# Mutating a nanobody against an abortive infection protein-like domain

The surface this nanobody covers is mostly helical, with a hydrophobic patch bordered by serines and acidic side chains. It belongs to an abortive infection protein-like C-terminal domain-containing protein from Flavobacteriales. All structures and binding outcomes here are computed, and none has been measured.

Target sequence: MMKLTRNIINEHIEVFENFQYYHTILELIENNIKTNPDISIESCKSLFEGISKSILSTLDVNYSTSEIEDKTVQQLVKIMFKKLKEFTEIEELNYISVFVAEIGTIRNKRGDISHGRPSPKEISSDVDFAVMVINSTDNYIYYILKLFFSIDSKTDNKYKYEDYEEFNQWLDEQDSAGFFSSYSFALYEMDYIRYEQELQNFYPDIEL

Starting nanobody: EVQLVESGGGLVQAGGSLRLSCVASGISLKNNMLAWYRQPPGNERDWVATIIEDGTYYADSVKGRFTVSRDNAKNTLYLQMNSLEPEDTATYYCWDVNHNIWGQGTLVTVSS

Co-folded model of the target and the binder:
Amino acid sequence: MMKLTRNIINEHIEVFENFQYYHTILELIENNIKTNPDISIESCKSLFEGISKSILSTLDVNYSTSEIEDKTVQQLVKIMFKKLKEFTEIEELNYISVFVAEIGTIRNKRGDISHGRPSPKEISSDVDFAVMVINSTDNYIYYILKLFFSIDSKTDNKYKYEDYEEFNQWLDEQDSAGFFSSYSFALYEMDYIRYEQELQNFYPDIEL
Amino acid sequence: EVQLVESGGGLVQAGGSLRLSCVASGISLKNNMLAWYRQPPGNERDWVATIIEDGTYYADSVKGRFTVSRDNAKNTLYLQMNSLEPEDTATYYCWDVNHNIWGQGTLVTVSS
Repeated sequence: MMKLTRNIINEHIEVFENFQYYHTILELIENNIKTNPDISIESCKSLFEGISKSILSTLDVNYSTSEIEDKTVQQLVKIMFKKLKEFTEIEELNYISVFVAEIGTIRNKRGDISHGRPSPKEISSDVDFAVMVINSTDNYIYYILKLFFSIDSKTDNKYKYEDYEEFNQWLDEQDSAGFFSSYSFALYEMDYIRYEQELQNFYPDIEL
Repeated sequence: EVQLVESGGGLVQAGGSLRLSCVASGISLKNNMLAWYRQPPGNERDWVATIIEDGTYYADSVKGRFTVSRDNAKNTLYLQMNSLEPEDTATYYCWDVNHNIWGQGTLVTVSS
């Protein structure tokens, strides 16, 4: 259900290890859809809050826990998008912050906030509504994370051949058979995994 | 420093009762989604109970025996555990979902 968000977090977990802690919230969303849809819906709001704070704490050199602790989740999402705009081109979707603001209203109309609810809800209606909220959240969080992870120069996981002239010359000298006019370029184009391994051995501290 | 601290665990006879507390410092629990989880020895963490403002929700295994509540004035989450069974033996953790912060846990041992 939260597949887009789970996948993009997993793709970047080696650099952003703190994001793996969101897997517990994703499980909370997915495991409660049928039994306690209000838990799933409220967890979507909590996910927006947590992700917004993580992004701000990473990007904002003036980040202050006290300044943002009083903010509504809608306000946090707006502040987060404003910060993202300083670092990358974005499609500013004002509806994301409006959607976040309405999650609480949607839950109140659909869910039982107290044990005093007079009648059982129809399970199919609550499930369908929770699914709509969850799928919308998955798409919005995915977009936010895709923008954020693009800032960290992880959008291209492939080293650029032209950046490593010294290594490429060294590789060309390792072609004892002289089979290629440019062994380094042939390796890069035809067996990139091997090229990458040799580059990392040559520069043990290299990072993408 | 922001933290959650659980207390109230201990050794109790089957059929007995315990009340766990989770005190927050550096953050407010008001209006937050709060949960209790437990980790039985050698097993993964299991969901126990959740409180959302005034709504409470329970795992089937504890429904009717456990009650989650919150005191905003004391910034404290509670778990009242009645009719305890040996299967309730676990380390109990509180979780503030909004802040994504876990406590360190408190051990509950239910002897037969």

Numbering runs sequentially along each chain, without an antibody scheme. The target's hydrophobic patch includes I25, L28 and I39, with D38, E42, S43, S46 and E49 nearby. Every mutation is in the binder, and each variant is compared with the parent, the best design so far.

## M33->N

Q: Binder M33, in CDR1, rests against target L28, I39, E42 and S43. Is M33->N likely to make the binder stickier?

A: Yes, likely stickier, and this variant becomes the parent. N33 keeps the E42 contact and hydrogen bonds to target S43 and S46, suggesting that an amide suits these hydroxyls. Elsewhere, binder D54 gains salt bridges to target R107 and K121, and binder Y57 reaches K121.

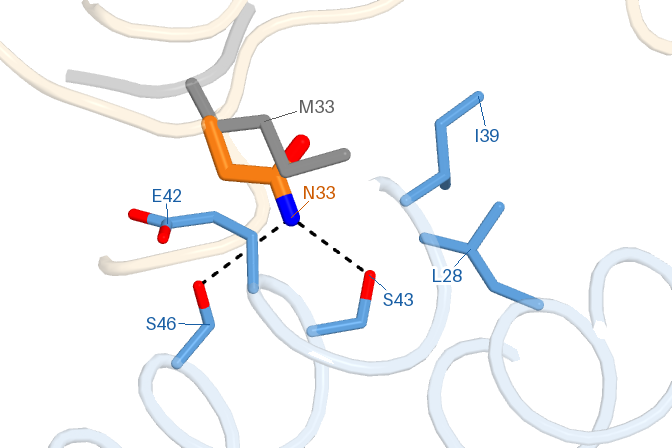
M33->N beside target L28, I39, E42, S43 and S46, with the old side chain gray, the new one orange and target residues blue. Dashes in these pictures mark polar contacts in a single prediction; the text goes by what most predictions agree on, which may be fewer bonds.

## N100->Y

Q: Binder N100, in CDR3, hydrogen bonds to the backbone of target Y21 and touches I25. Up, down or flat: how does N100->Y affect predicted binding?

A: Down, sharply. Y100 lies against Y21 and I25 but loses the hydrogen bond. The ring apparently cannot replace what asparagine offers this loop.

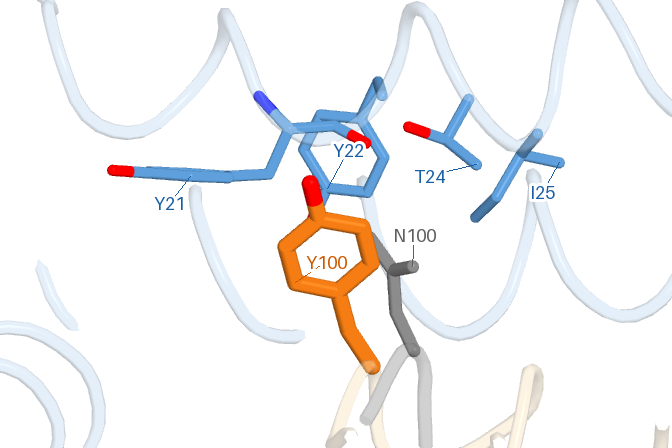
N100->Y near target Y21, Y22, T24 and I25.

## V97->I

Q: Binder V97, in CDR3, contacts target I25, L28 and S46. Evaluate V97->I: better, worse or equivalent?

A: A far worse binder is predicted, with no reliable placement on the target. Valine may already fill this space, leaving no room for another carbon.

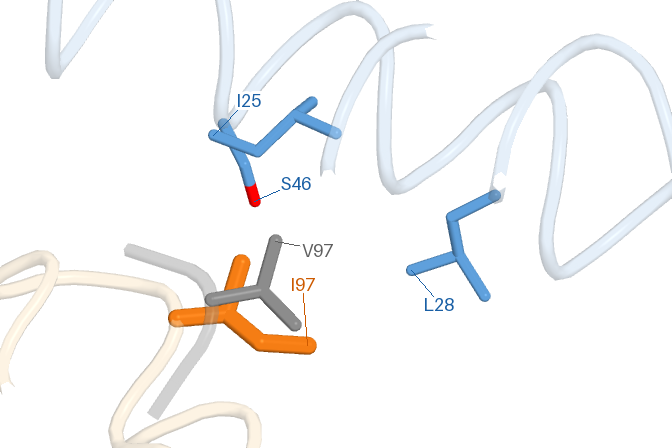
V97->I near target I25, L28 and S46.

## Y57->I

Q: Binder Y57, in CDR2, lies against target N36, D38, I39 and K121 and hydrogen bonds to D38. Is Y57->I likely to strengthen binding?

A: No, likely much weaker, and the binding position becomes uncertain. Isoleucine has neither the broad ring nor the hydroxyl, and either could matter.

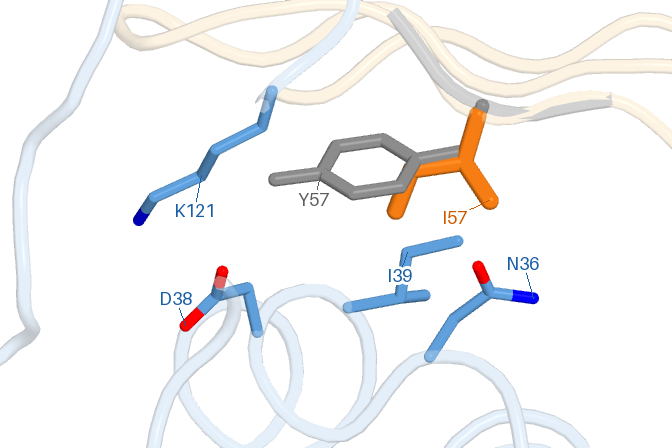
Y57->I overlaid on the parent's pose, with target N36, D38, I39 and K121.

## N33->K

Q: Binder N33 touches target E42 and hydrogen bonds to S43 and S46. Does N33->K send predicted binding up, down or leave it flat?

A: Far down, with no convincing complex. Although E42 offers an opposite charge, a long, charged side chain probably fits poorly between the serines and the hydrophobic patch.

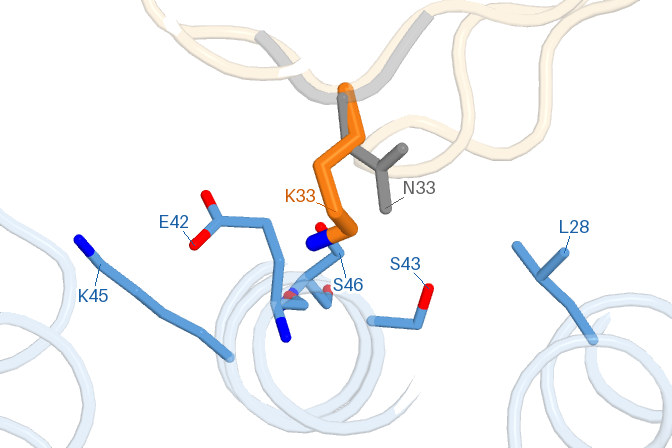
N33->K overlaid on the parent's pose, with target L28, E42, S43, K45 and S46.

## N100->E

Q: Binder N100 touches target I25 and bonds to the Y21 backbone. Does N100->E give a better, worse or equivalent binder?

A: A much worse one in the prediction, which finds no dependable pose. Glutamate may disturb the loop's shape, and it would bring charge next to hydrophobic I25.

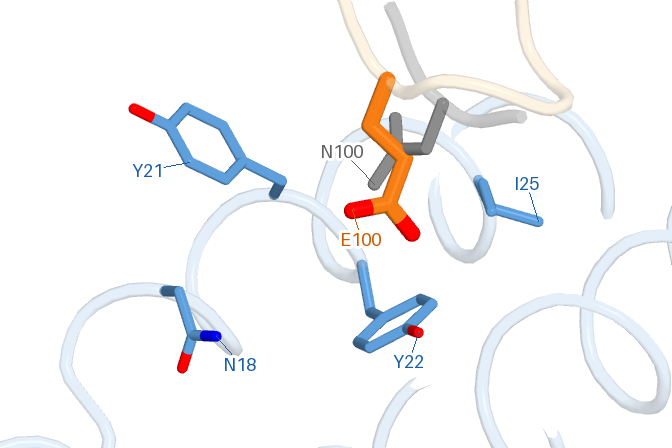
N100->E near target N18, Y21, Y22 and I25.

## N100->K

Q: Is N100->K, at the same binder site beside target Y21 and I25, likely to make the binder stickier?

A: No, likely far less sticky, and its placement is unresolved. Both charges and a neutral ring fare badly here, so the sign of the charge is unlikely to be the explanation.

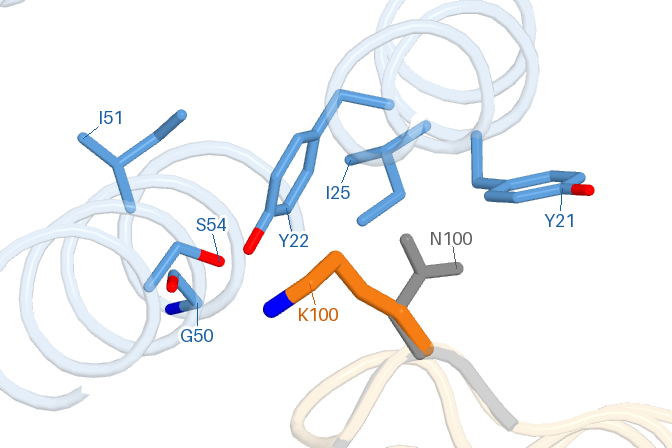
N100->K overlaid on the parent's pose, with target Y21, Y22, I25 and S54.

## I52->D

Q: Binder I52, in CDR2, leans on target E42. Up, down or flat: what is expected of I52->D?

A: Predicted binding goes steeply down, and no trustworthy pose emerges. Aspartate removes hydrophobic bulk and may also be repelled by target E42 and D38.

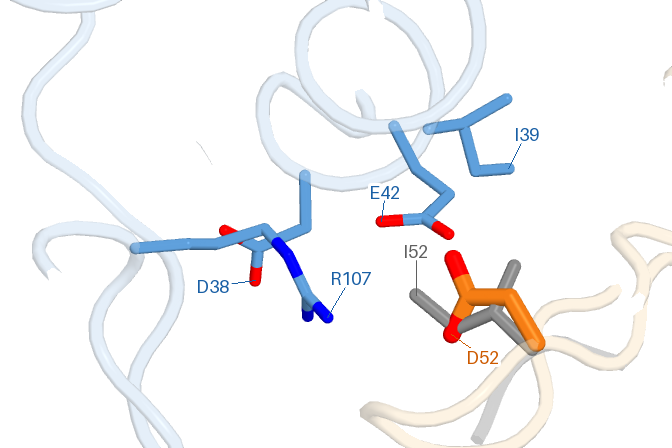
I52->D overlaid on the parent's pose, with target D38, I39, E42 and R107.

## Y57->M

Q: Binder Y57 spans target N36, D38, I39 and K121, with a hydrogen bond to D38. Evaluate Y57->M: better, worse or equivalent?

A: Far worse as modelled, without a well-defined complex. Methionine is long and flexible, but presumably cannot reproduce a flat ring or its bond to D38.

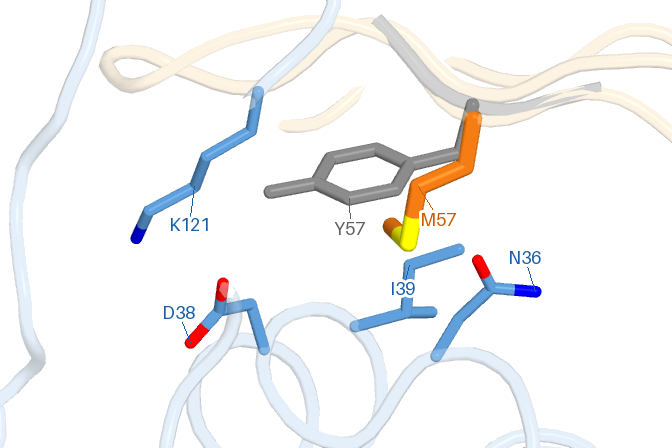
Y57->M overlaid on the parent's pose, with target N36, D38, I39 and K121.

## D54->A

Q: Binder D54, in CDR2, forms salt bridges with target R107 and K121. Is D54->A likely to tighten binding?

A: Yes, likely tighter, and the new parent carries M33->N and D54->A. The binder shifts, and A54 only grazes target D38 and R107. Binder I52 gains contact with D38, while Y57 loses K121. These contacts do not readily explain the gain, though removing a negative charge near D38 may outweigh the lost salt bridges.

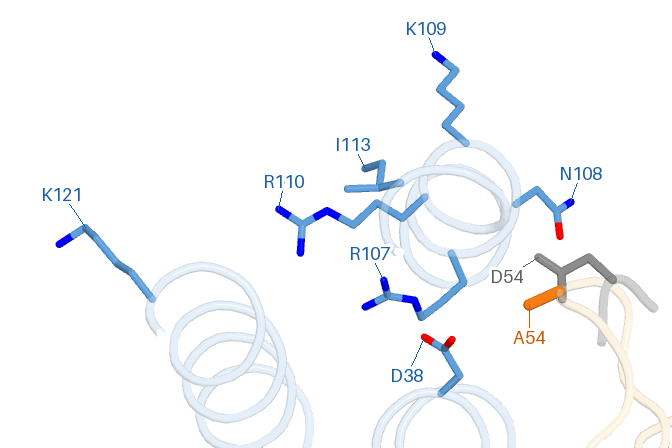
D54->A near target D38, R107 and K121.

## N33->F

Q: In this parent, binder N33 touches target E42 and hydrogen bonds to S43. Up, down or flat: how does N33->F affect predicted binding?

A: Down. F33 contacts target L28, I39, E42 and S43, as methionine did, but makes no hydrogen bond. Binder V97 gains a backbone hydrogen bond to target Y21 while losing I25, L28 and S46. The ring seems to pack at its neighbour's expense.

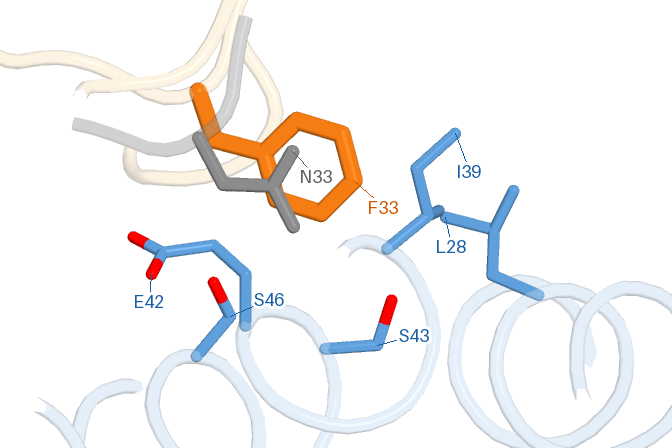
N33->F near target L28, I39, E42, S43 and S46.

## N100->G

Q: Binder N100 contacts target Y21 and I25 and bonds to the Y21 backbone. Evaluate N100->G: better, worse or equivalent?

A: A better binder is predicted, so N100->G joins M33->N and D54->A in the parent. G100 hardly meets Y21, but binder W95 now packs against Y21 and hydrogen bonds to it, and the V97 backbone bonds to it too. Binder V97 loses target S46, and binder H99 loses a hydrogen bond to target K53. Glycine may let CDR3 bend so that other residues engage Y21.

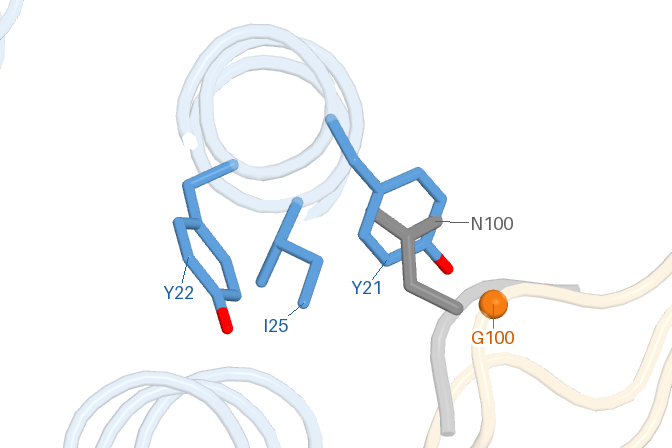
N100->G near target Y21, Y22 and I25.

## N33->D

Q: Binder N33 sits against target E42 and hydrogen bonds to S43. Is N33->D likely to make the binder stickier?

A: No, likely much less sticky, with no credible docking. Aspartate has nearly the same shape, so the probable cause is its negative charge beside E42, or the loss of the amide's hydrogen bond donor.

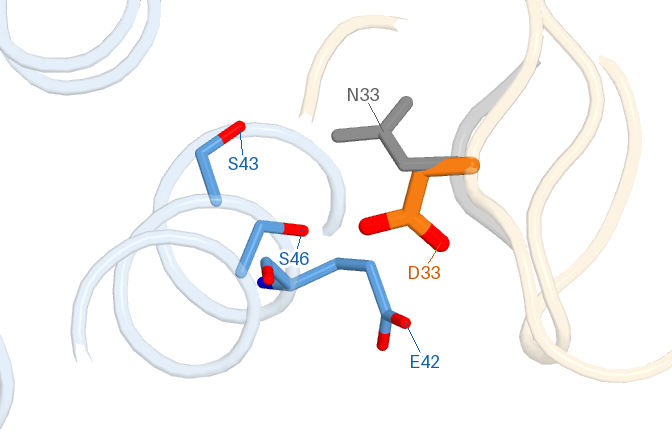
N33->D overlaid on the parent's pose, with target E42, S43 and S46.

## G100->R

Q: Binder G100 only brushes target Y21. Up, down or flat: where does G100->R take predicted binding?

A: A long way down, and the binder finds no settled position. Arginine probably obstructs the arrangement of CDR3 around Y21.

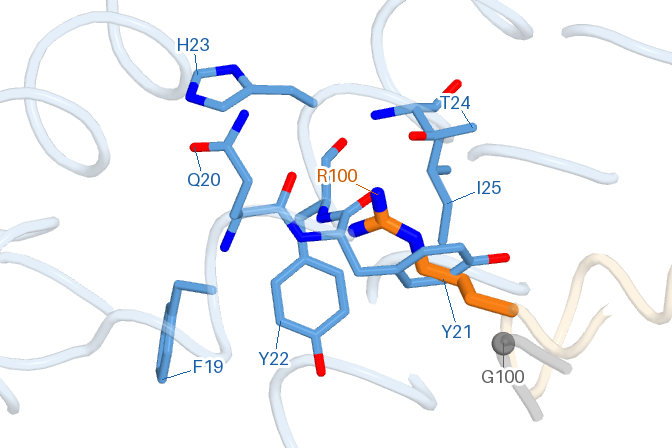
G100->R overlaid on the parent's pose, with target Y21, Y22, T24 and I25.

## G100->A

Q: G100->A adds a methyl group where the binder skims target Y21. Is the result better, worse or equivalent?

A: Predicted binding is far worse. A100 still skims Y21, but the pose shifts. Binder W95 trades Y21 for I25, and both W95 and V97 lose their hydrogen bonds to Y21. Size alone is an unlikely cause, since the larger asparagine is tolerated. Glycine and asparagine both readily adopt backbone angles that other residues resist, so this loop may need such a turn.

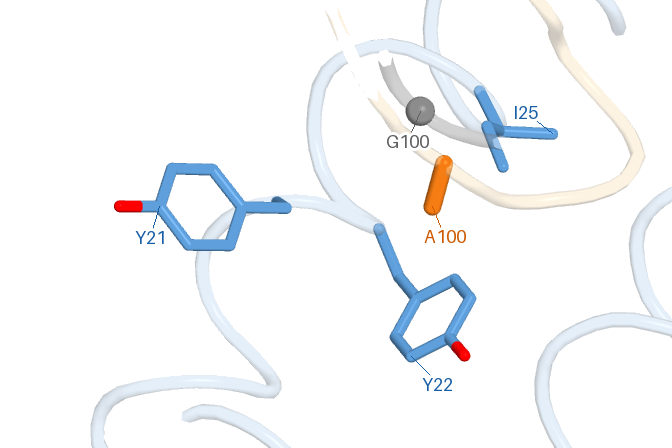
G100->A near target Y21, Y22 and I25.

## I52->T

Q: Binder I52 now packs against target D38, I39 and E42. Is I52->T likely to strengthen binding?

A: No, likely far weaker, with no reliable pose. Threonine is neutral and keeps the branching, yet it suffers as aspartate does. The shared problem is probably lost hydrophobic bulk.

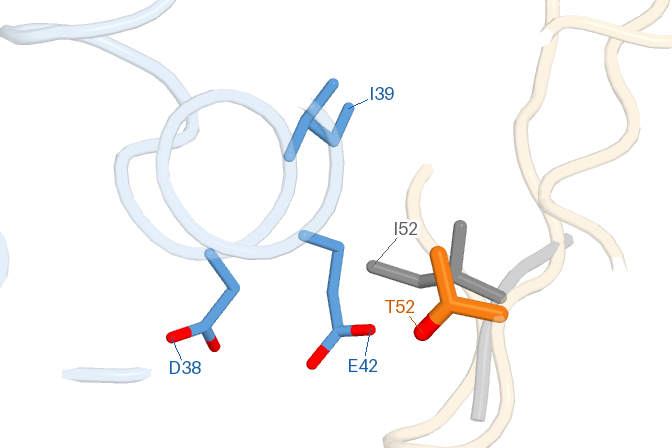
I52->T overlaid on the parent's pose, with target D38, I39 and E42.

## Y57->L

Q: Binder Y57 contacts target N36 and I39 and hydrogen bonds to D38. Up, down or flat: how does Y57->L affect predicted binding?

A: Heavily down, and the complex is again poorly defined. With isoleucine and methionine, this suggests that hydrophobicity alone is not enough, although no variant separates the ring's role from the hydroxyl's.

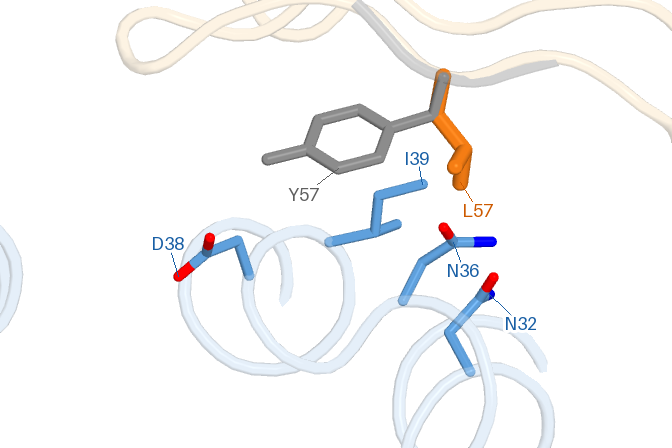
Y57->L overlaid on the parent's pose, with target N32, N36, D38 and I39.

## The resulting design

The best design carries M33->N, D54->A and N100->G. It is predicted to bind far better than the starting nanobody, with moderate confidence in the modelled interface.

Final nanobody: EVQLVESGGGLVQAGGSLRLSCVASGISLKNNNLAWYRQPPGNERDWVATIIEAGTYYADSVKGRFTVSRDNAKNTLYLQMNSLEPEDTATYYCWDVNHGIWGQGTLVTVSS

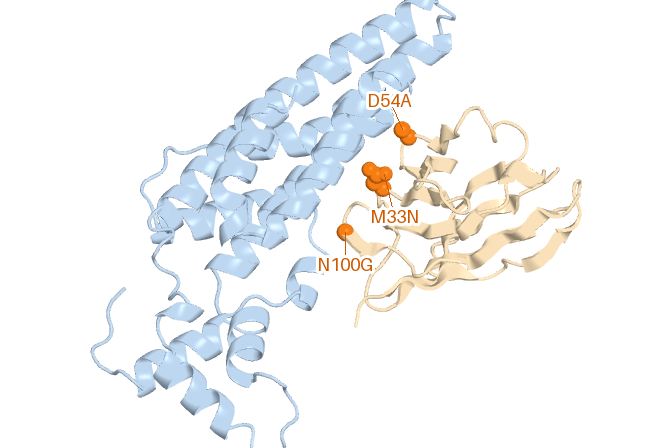
The whole final complex, with the target pale blue, the binder pale orange and the side chains that differ from the start as orange spheres.

## What this target wants

The predictions favor a close hydrophobic fit with neutral hydrogen bonding around it. In CDR3, binder W95 and V97 together cover target Y21, T24, I25 and L28, and valine is preferred to isoleucine at 97. Position 100 does best as glycine, apparently by letting those residues bond to Y21.

Around target D38, I39, E42 and S43, the predictions favor a small neutral amide at binder position 33, hydrophobic isoleucine at 52, alanine over aspartate at 54, and tyrosine at 57.

Other modelled contacts remain untested by mutation: binder T50 with target I39, E53 with R107, N98 with S46 and E49, and H99 with E69.

The predictions argue against charge or an aromatic ring at binder position 33, small polar residues at 52, aliphatic replacements at 57, and alanine, aromatic or charged residues at 100.